Side-chain changes in a minibinder against a bacterial MmcB-related protein

The target is a bacterial protein related to the DNA repair protein MmcB, with the sequence: MAILSIHNDSPLIDGRQSQRAMMVRRGIQRYLHEMRHAVLPELTLASGRRADLISLSPKGEIWIVEIKTSIEDFRVDRKWPDYRIHSDRLFFATHAGVPLDIFPEECGLLLSDGYDAEMIRDAPEHRLPAATRKSVSLNFARVAAQRLMLAEWSADRAGDTSPNMREIVSGSLDGES

The starting design is a minibinder of 63 residues: MTYEEVAKLAFEEAKELGELQQIAVLKIYRRLLKENGFKATGIEIAVIHKPLYEKYMKEENAK

Structure prediction before any mutation:
């Protein structure tokens, strides 16, 4: 270790990209919810990759949305095609500061400003095999249920200083807050 | 009507509604274009709209 300075670069740049990614994510989550999709952020898929957003449509269609906040953000992701085997439709989502024509035409495109969102281009459908759709949907449901219980236990603990009853504790699998 | 004329109408409708965020105006623009028989794709519409929206916002902010 010859030098203390690191090559991972400025935290301020990373912080701004994180803020923009969360901004876009918030708008897309709202958009998908208004389309009556169930939406989860950061779901780990069977490949080991983690989808920025994954959703289930009212008809059970699985959408993955990958958020890109800059040209470089898109260009360094050489593995985005891997999401196609986990979803019926694959979208990129971005904000107005990114040129929209960098995104491949074989993916859909969503635009968000953190409050509102619009589908600029629909995604072509690449229908999953039935077994794969079942597996993804089960994973989605299990993680959603776990996150809901953890959120309920976090809210209960913040608002209740009494000892947990046995039934409340048994309903919270990992009561972390 | 032209793309620019529809974009101005979209901006004025958005202003009357009190929602001048770019995506809110784009939604109105896309609706008006469809109502007036334009055939452009979503990407084409977004590309056309961005510079027009920025122009009208600059004009509005200069008031």

Every structure and outcome described here is a prediction, and none rests on a binding measurement.

The first variant carries I23E, in the binder's second helix, and the modelled interaction gets weaker. In the starting design, Ile23 lies against target residues Leu111, Ser112, Asp113, Asp116 and Ala117. With glutamate there, the binder cannot be placed reliably, so any explanation is an inference: a charge is probably costly to bury where a hydrophobic side chain fits. The starting design remains the parent, meaning the best design so far, on which the next change is made.

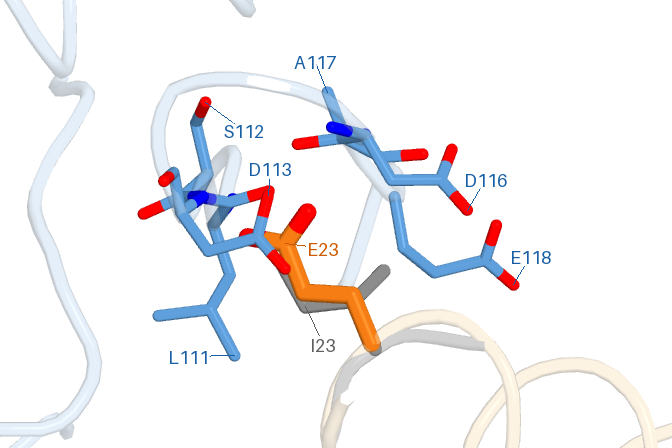
I23E laid onto the parent's pose, with the old side chain in gray, the new one in orange, and target residues including Leu111, Asp113 and Asp116 in blue. Here and below, any dashes link polar atoms that lie close in one sampled model; some don't hold up in repeat predictions, and the text doesn't count them.

At the neighbouring position, A24F leaves the score essentially unchanged. Ala24 only grazes the target's Asp116, and the much larger phenylalanine does no more. The ring apparently finds no further surface to cover, and alanine is retained.

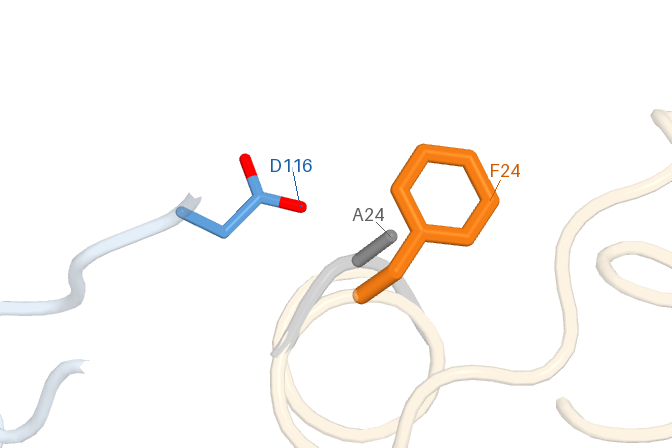
A24F beside target Asp116.

The I23K variant is inferior to the parent by the score. A lysine might seem suited to the target's nearby Asp113 and Asp116, yet it yields no dependable bound arrangement. Since charges of both signs do worse than isoleucine, the likely requirement here is nonpolar packing, and Ile23 stays.

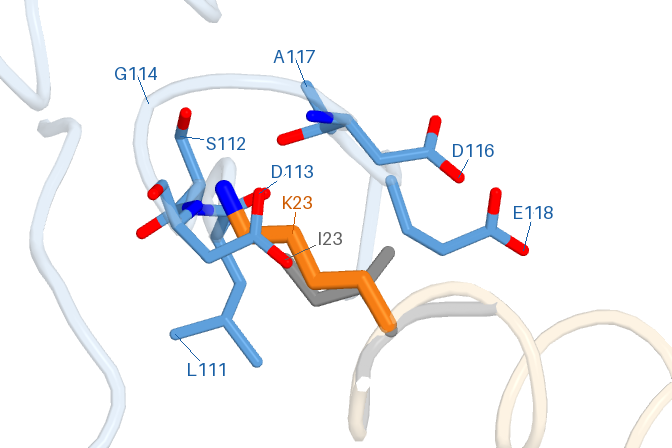
I23K laid onto the parent's pose, among target residues including Leu111, Asp113, Asp116 and Ala117.

With A24S, the modelled interaction is about as strong as before. Serine turns alanine's marginal contact with target Asp116 into a hydrogen bond. Such a bond may do little more than replace those that both groups would make with water, and the change is not kept.

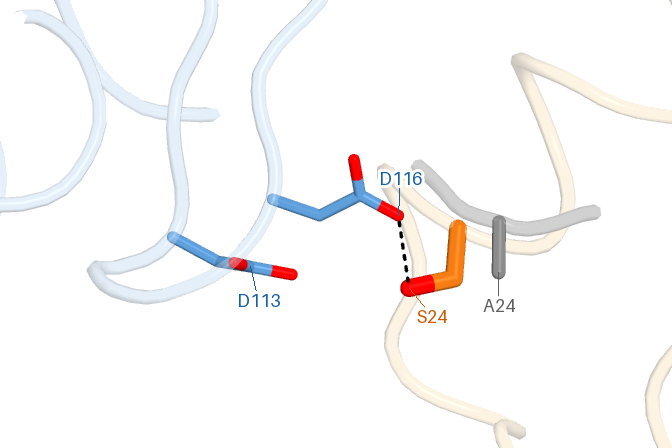
A24S with target Asp113 and Asp116.

In the third helix, I43L strengthens the modelled interaction. Isoleucine rests on the target's Ile120 and Arg121, whereas leucine contacts Leu100 and Ile120. The two side chains are equal in size but branch at different points, and leucine's shape seems better able to span these hydrophobic partners. This variant becomes the parent.

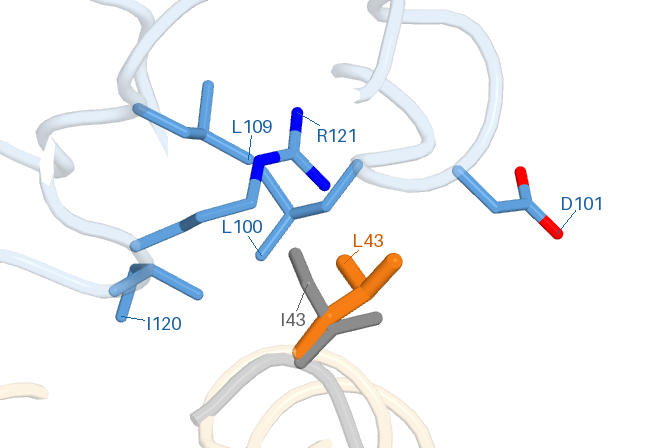
I43L with target Leu100, Ile120, Arg121 and their neighbours.

Changing the same position again, L43K gives a weaker modelled interaction. Lysine still touches target Leu100 and forms a salt bridge with Glu105, but it gives up Ile120 and brings its positive charge close to Arg121. The binder's Ala46 also loses contact with Ile120. Elsewhere, binder Gln21 meets target Tyr115, and binder Gln22 and Ile23 gain backbone hydrogen bonds to target Asp113. The lost hydrophobic packing and the repulsion plausibly outweigh these gains, and Leu43 is kept.

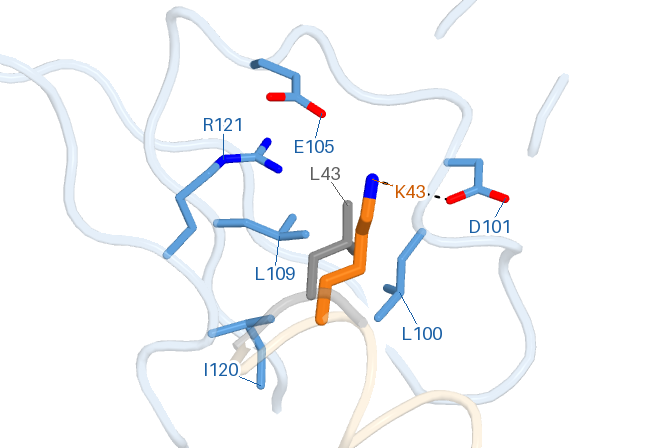
L43K with target residues including Leu100, Glu105, Ile120 and Arg121.

R30L, in the second helix, is far inferior by the score. Arg30 lies along the target's Glu118, pairs with its charge and donates a hydrogen bond to the backbone of Met119. A leucine side chain can supply neither polar interaction, which may be why the variant has no reliably predicted position on the target. The parent is unchanged.

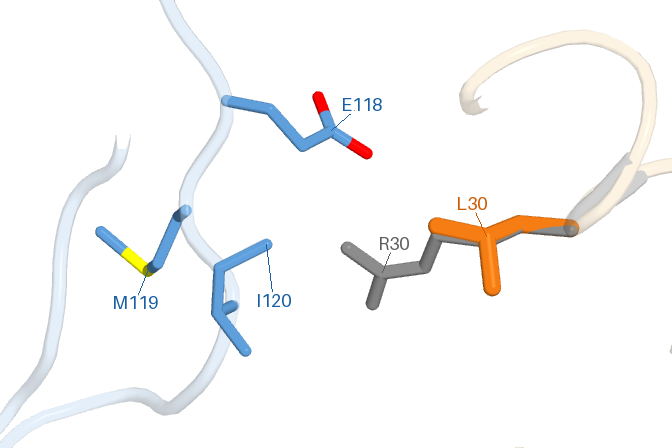
R30L laid onto the parent's pose, beside target Glu118, Met119 and Ile120.

The Q22Y variant is superior by the score. Near the start of the second helix, Gln22 hardly reaches target Ala96, while tyrosine settles against both Ala96 and Leu111. Its broad ring probably covers this nonpolar surface better than a flexible amide can. Tyr22 is carried forward with Leu43.

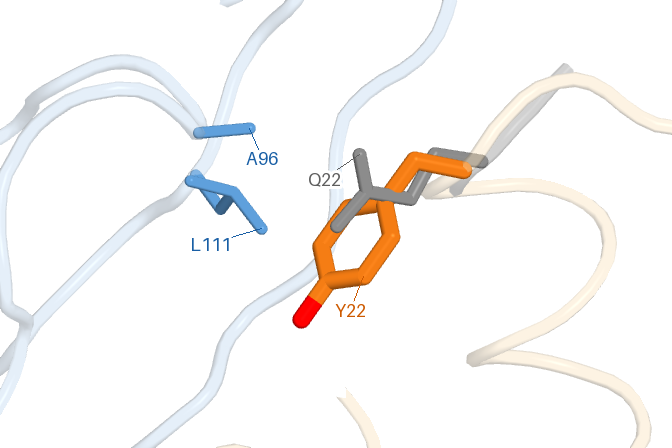
Q22Y with target Ala96 and Leu111.

With R30Y, the modelled interaction gets much weaker. Tyrosine can donate a hydrogen bond, but it lacks the charge and flexible reach with which arginine engages target Glu118 and the Met119 backbone, and again no trustworthy placement emerges. Together with the leucine result, this suggests that bulk cannot substitute for those polar contacts. Arg30 remains.

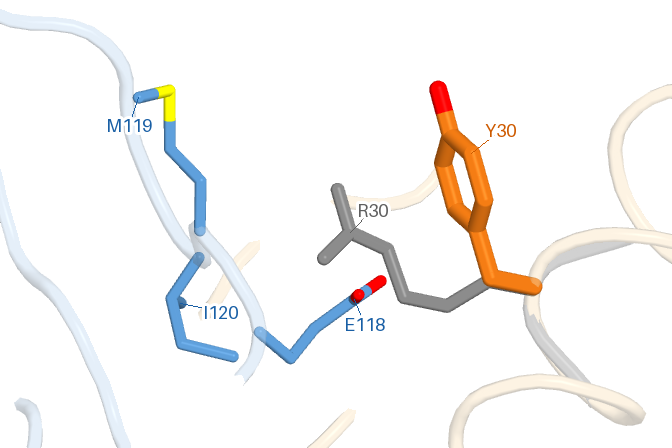
R30Y laid onto the parent's pose, beside target Glu118, Met119 and Ile120.

E19R, in the loop before the second helix, makes the modelled interaction stronger. Neither glutamate nor arginine holds a steady contact with the target. Nearby, however, binder Gln21 now lies against target Tyr115, and binder Tyr22 and Ile23 form backbone hydrogen bonds to target Asp113; farther off, Leu43 loses a contact with target Asp101. Reversing the charge may ease the approach to the target's acidic loop, although similar contacts appeared with L43K and do not by themselves ensure a gain. Arg19 joins the parent.

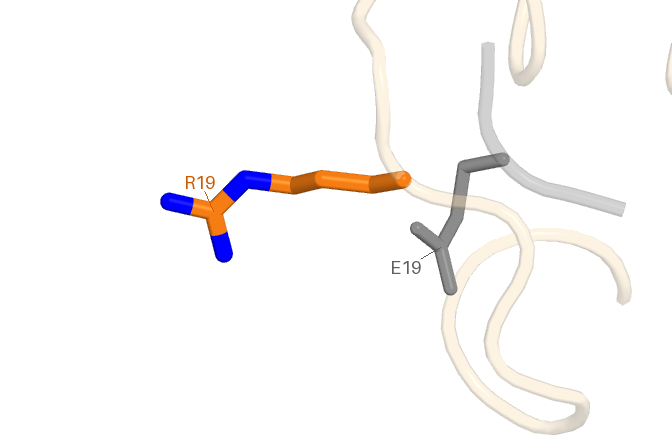
E19R, with no target residue close enough to be drawn.

In the second helix, L26R proves far inferior by the score. Leu26 rests on target Glu118; arginine keeps that contact, adds a salt bridge to it and reaches Leu111. At the same time, the binder's Arg30 loses its hydrogen bond to the target's Met119 backbone. The two arginines may compete around one glutamate, so that the new interaction disturbs a more valuable one. Leu26 is retained.

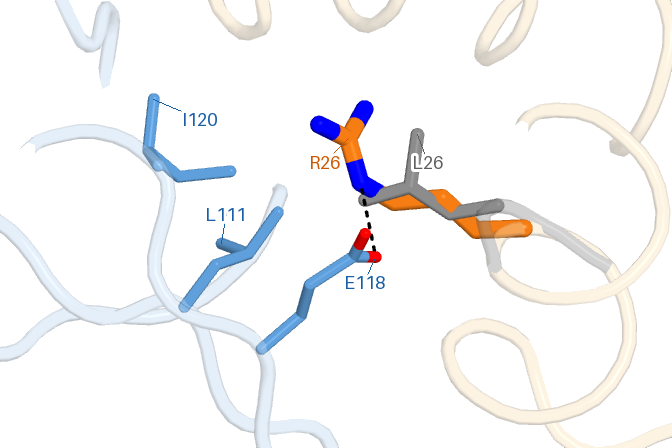
L26R with target Leu111, Glu118 and Ile120.

The change A7F, in the first helix, yields a stronger modelled interaction. Neither residue has a lasting contact with the target, and at the interface Tyr22 merely shifts its packing from target Leu111 to Asp113. The contacts do not explain the gain, though the larger side chain might alter how the binder's helices fit together. Phe7 is carried forward.

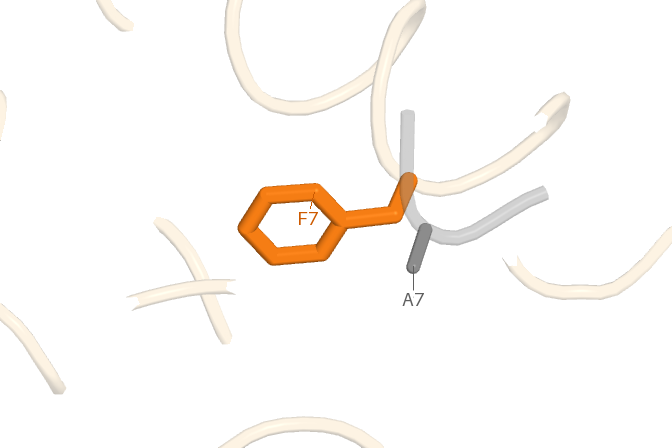
A7F, with no target residue near enough to be shown.

L43Y weakens the modelled interaction greatly. Tyrosine preserves leucine's contacts with target Leu100 and Ile120, adds Leu109, and forms a hydrogen bond to the Asp101 backbone and a main-chain hydrogen bond with Ile120. Meanwhile, binder Lys27 gains packing against target Asp116, and Tyr22 loses its packing against target Asp113. These mostly added contacts do not account for so large a loss. One possibility is that a bulky ring with a polar tip fits only with strain, and leucine stays.

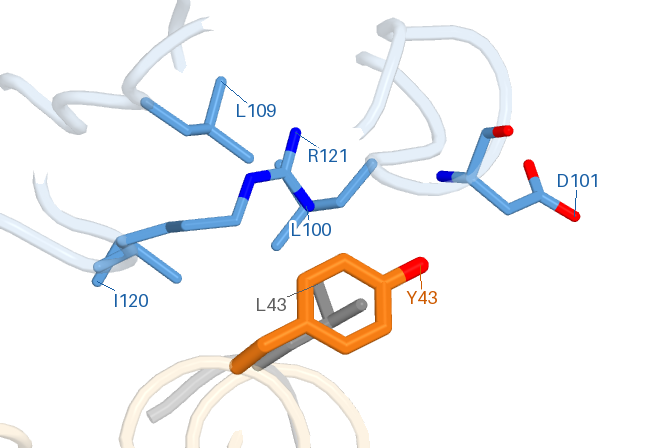
L43Y with target Leu100, Asp101, Leu109, Ile120 and Arg121.

Further along the third helix, K50I is also far inferior by the score. In the parent, Lys50 only brushes target Ala96, and isoleucine makes similarly faint contact with Ala96 and Leu100. Binder Tyr22 regains target Leu111, while Lys27 loses its hydrogen bond to the target's Ala117 backbone. That loss, or the removal of a positive charge facing an acidic site, may contribute, but the local contacts offer little explanation. The change is discarded.

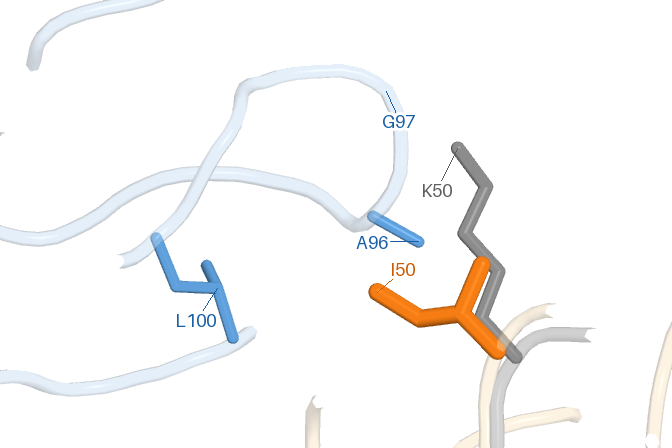
K50I with target Ala96, Gly97 and Leu100.

With K27W, in the second helix, the modelled interaction becomes much weaker. Lys27 forms a salt bridge with target Asp116, donates a hydrogen bond to the Ala117 backbone and lies against Glu118; tryptophan keeps only the last of these. Binder Gln21 also leaves target Tyr115, and Tyr22 loses both its packing and its backbone hydrogen bond with target Asp113. A new salt bridge from Arg19 to target Asp116 and the return of Tyr22 to target Leu111 evidently do not compensate. Lysine appears to hold this region in register, and it is kept.

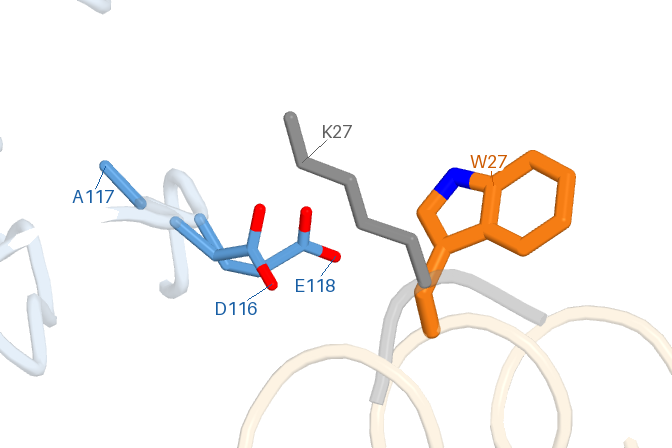
K27W with target Asp116, Ala117 and Glu118.

The loop change Q21F scores about level with the parent. Glutamine and phenylalanine both lie against target Tyr115, so pairing two aromatic rings seems to add little here. Gln21 stays.

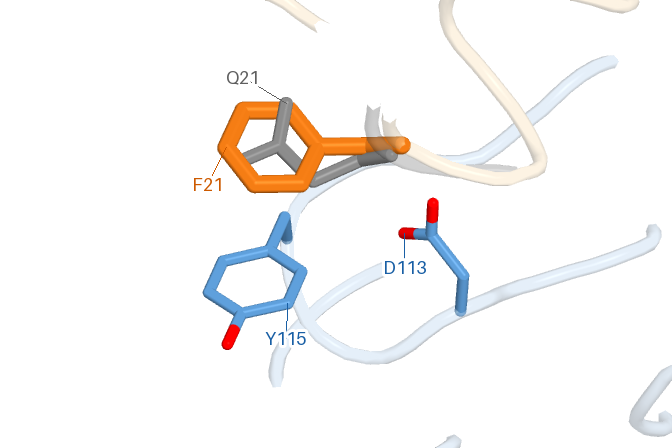
Q21F with target Asp113 and Tyr115.

The best design combines A7F, E19R, Q22Y and I43L. It is far superior to the starting design by the score, and its interface is predicted with confidence. Its sequence is: MTYEEVFKLAFEEAKELGRLQYIAVLKIYRRLLKENGFKATGLEIAVIHKPLYEKYMKEENAK

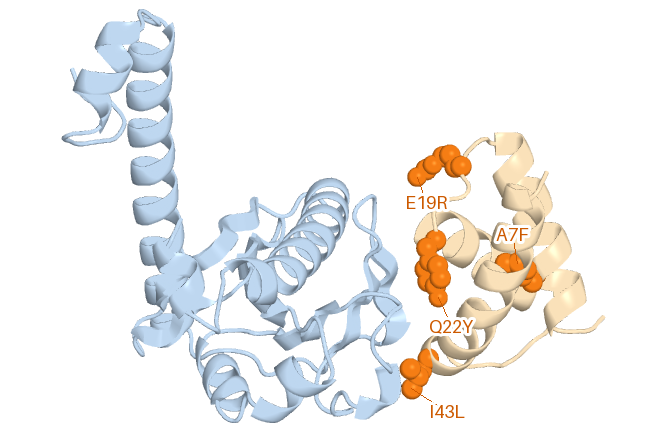
The final complex, with the target in pale blue, the binder in pale orange and the side chains that differ from the start as orange spheres.

The predictions favor a binder whose second helix follows the target from Leu111 to Met119. Position 23 calls for a hydrophobic side chain such as isoleucine, with leucine at 26 resting on target Glu118. Lys27 and Arg30 each combine a salt bridge with a hydrogen bond to the target backbone, the former at Asp116 and Ala117, the latter at Glu118 and Met119. Tyrosine at 22 covers target Ala96, and the backbone at 22 and 23 bonds to target Asp113. From the third helix, leucine is the preferred fit at 43 against target Leu100 and Ile120, supported by Ala46. Phe7, Arg19 and Lys50 are also favored despite little or no direct contact, while the changes tried at 21 and 24 are neutral.

The same predictions argue against a charge at 23, lysine or tyrosine at 43, arginine at 26, and hydrophobic or aromatic replacements for the basic residues at 27, 30 and 50. On this surface, they favor preserving the hydrophobic fit and the existing bonds to the target backbone over simply adding contacts.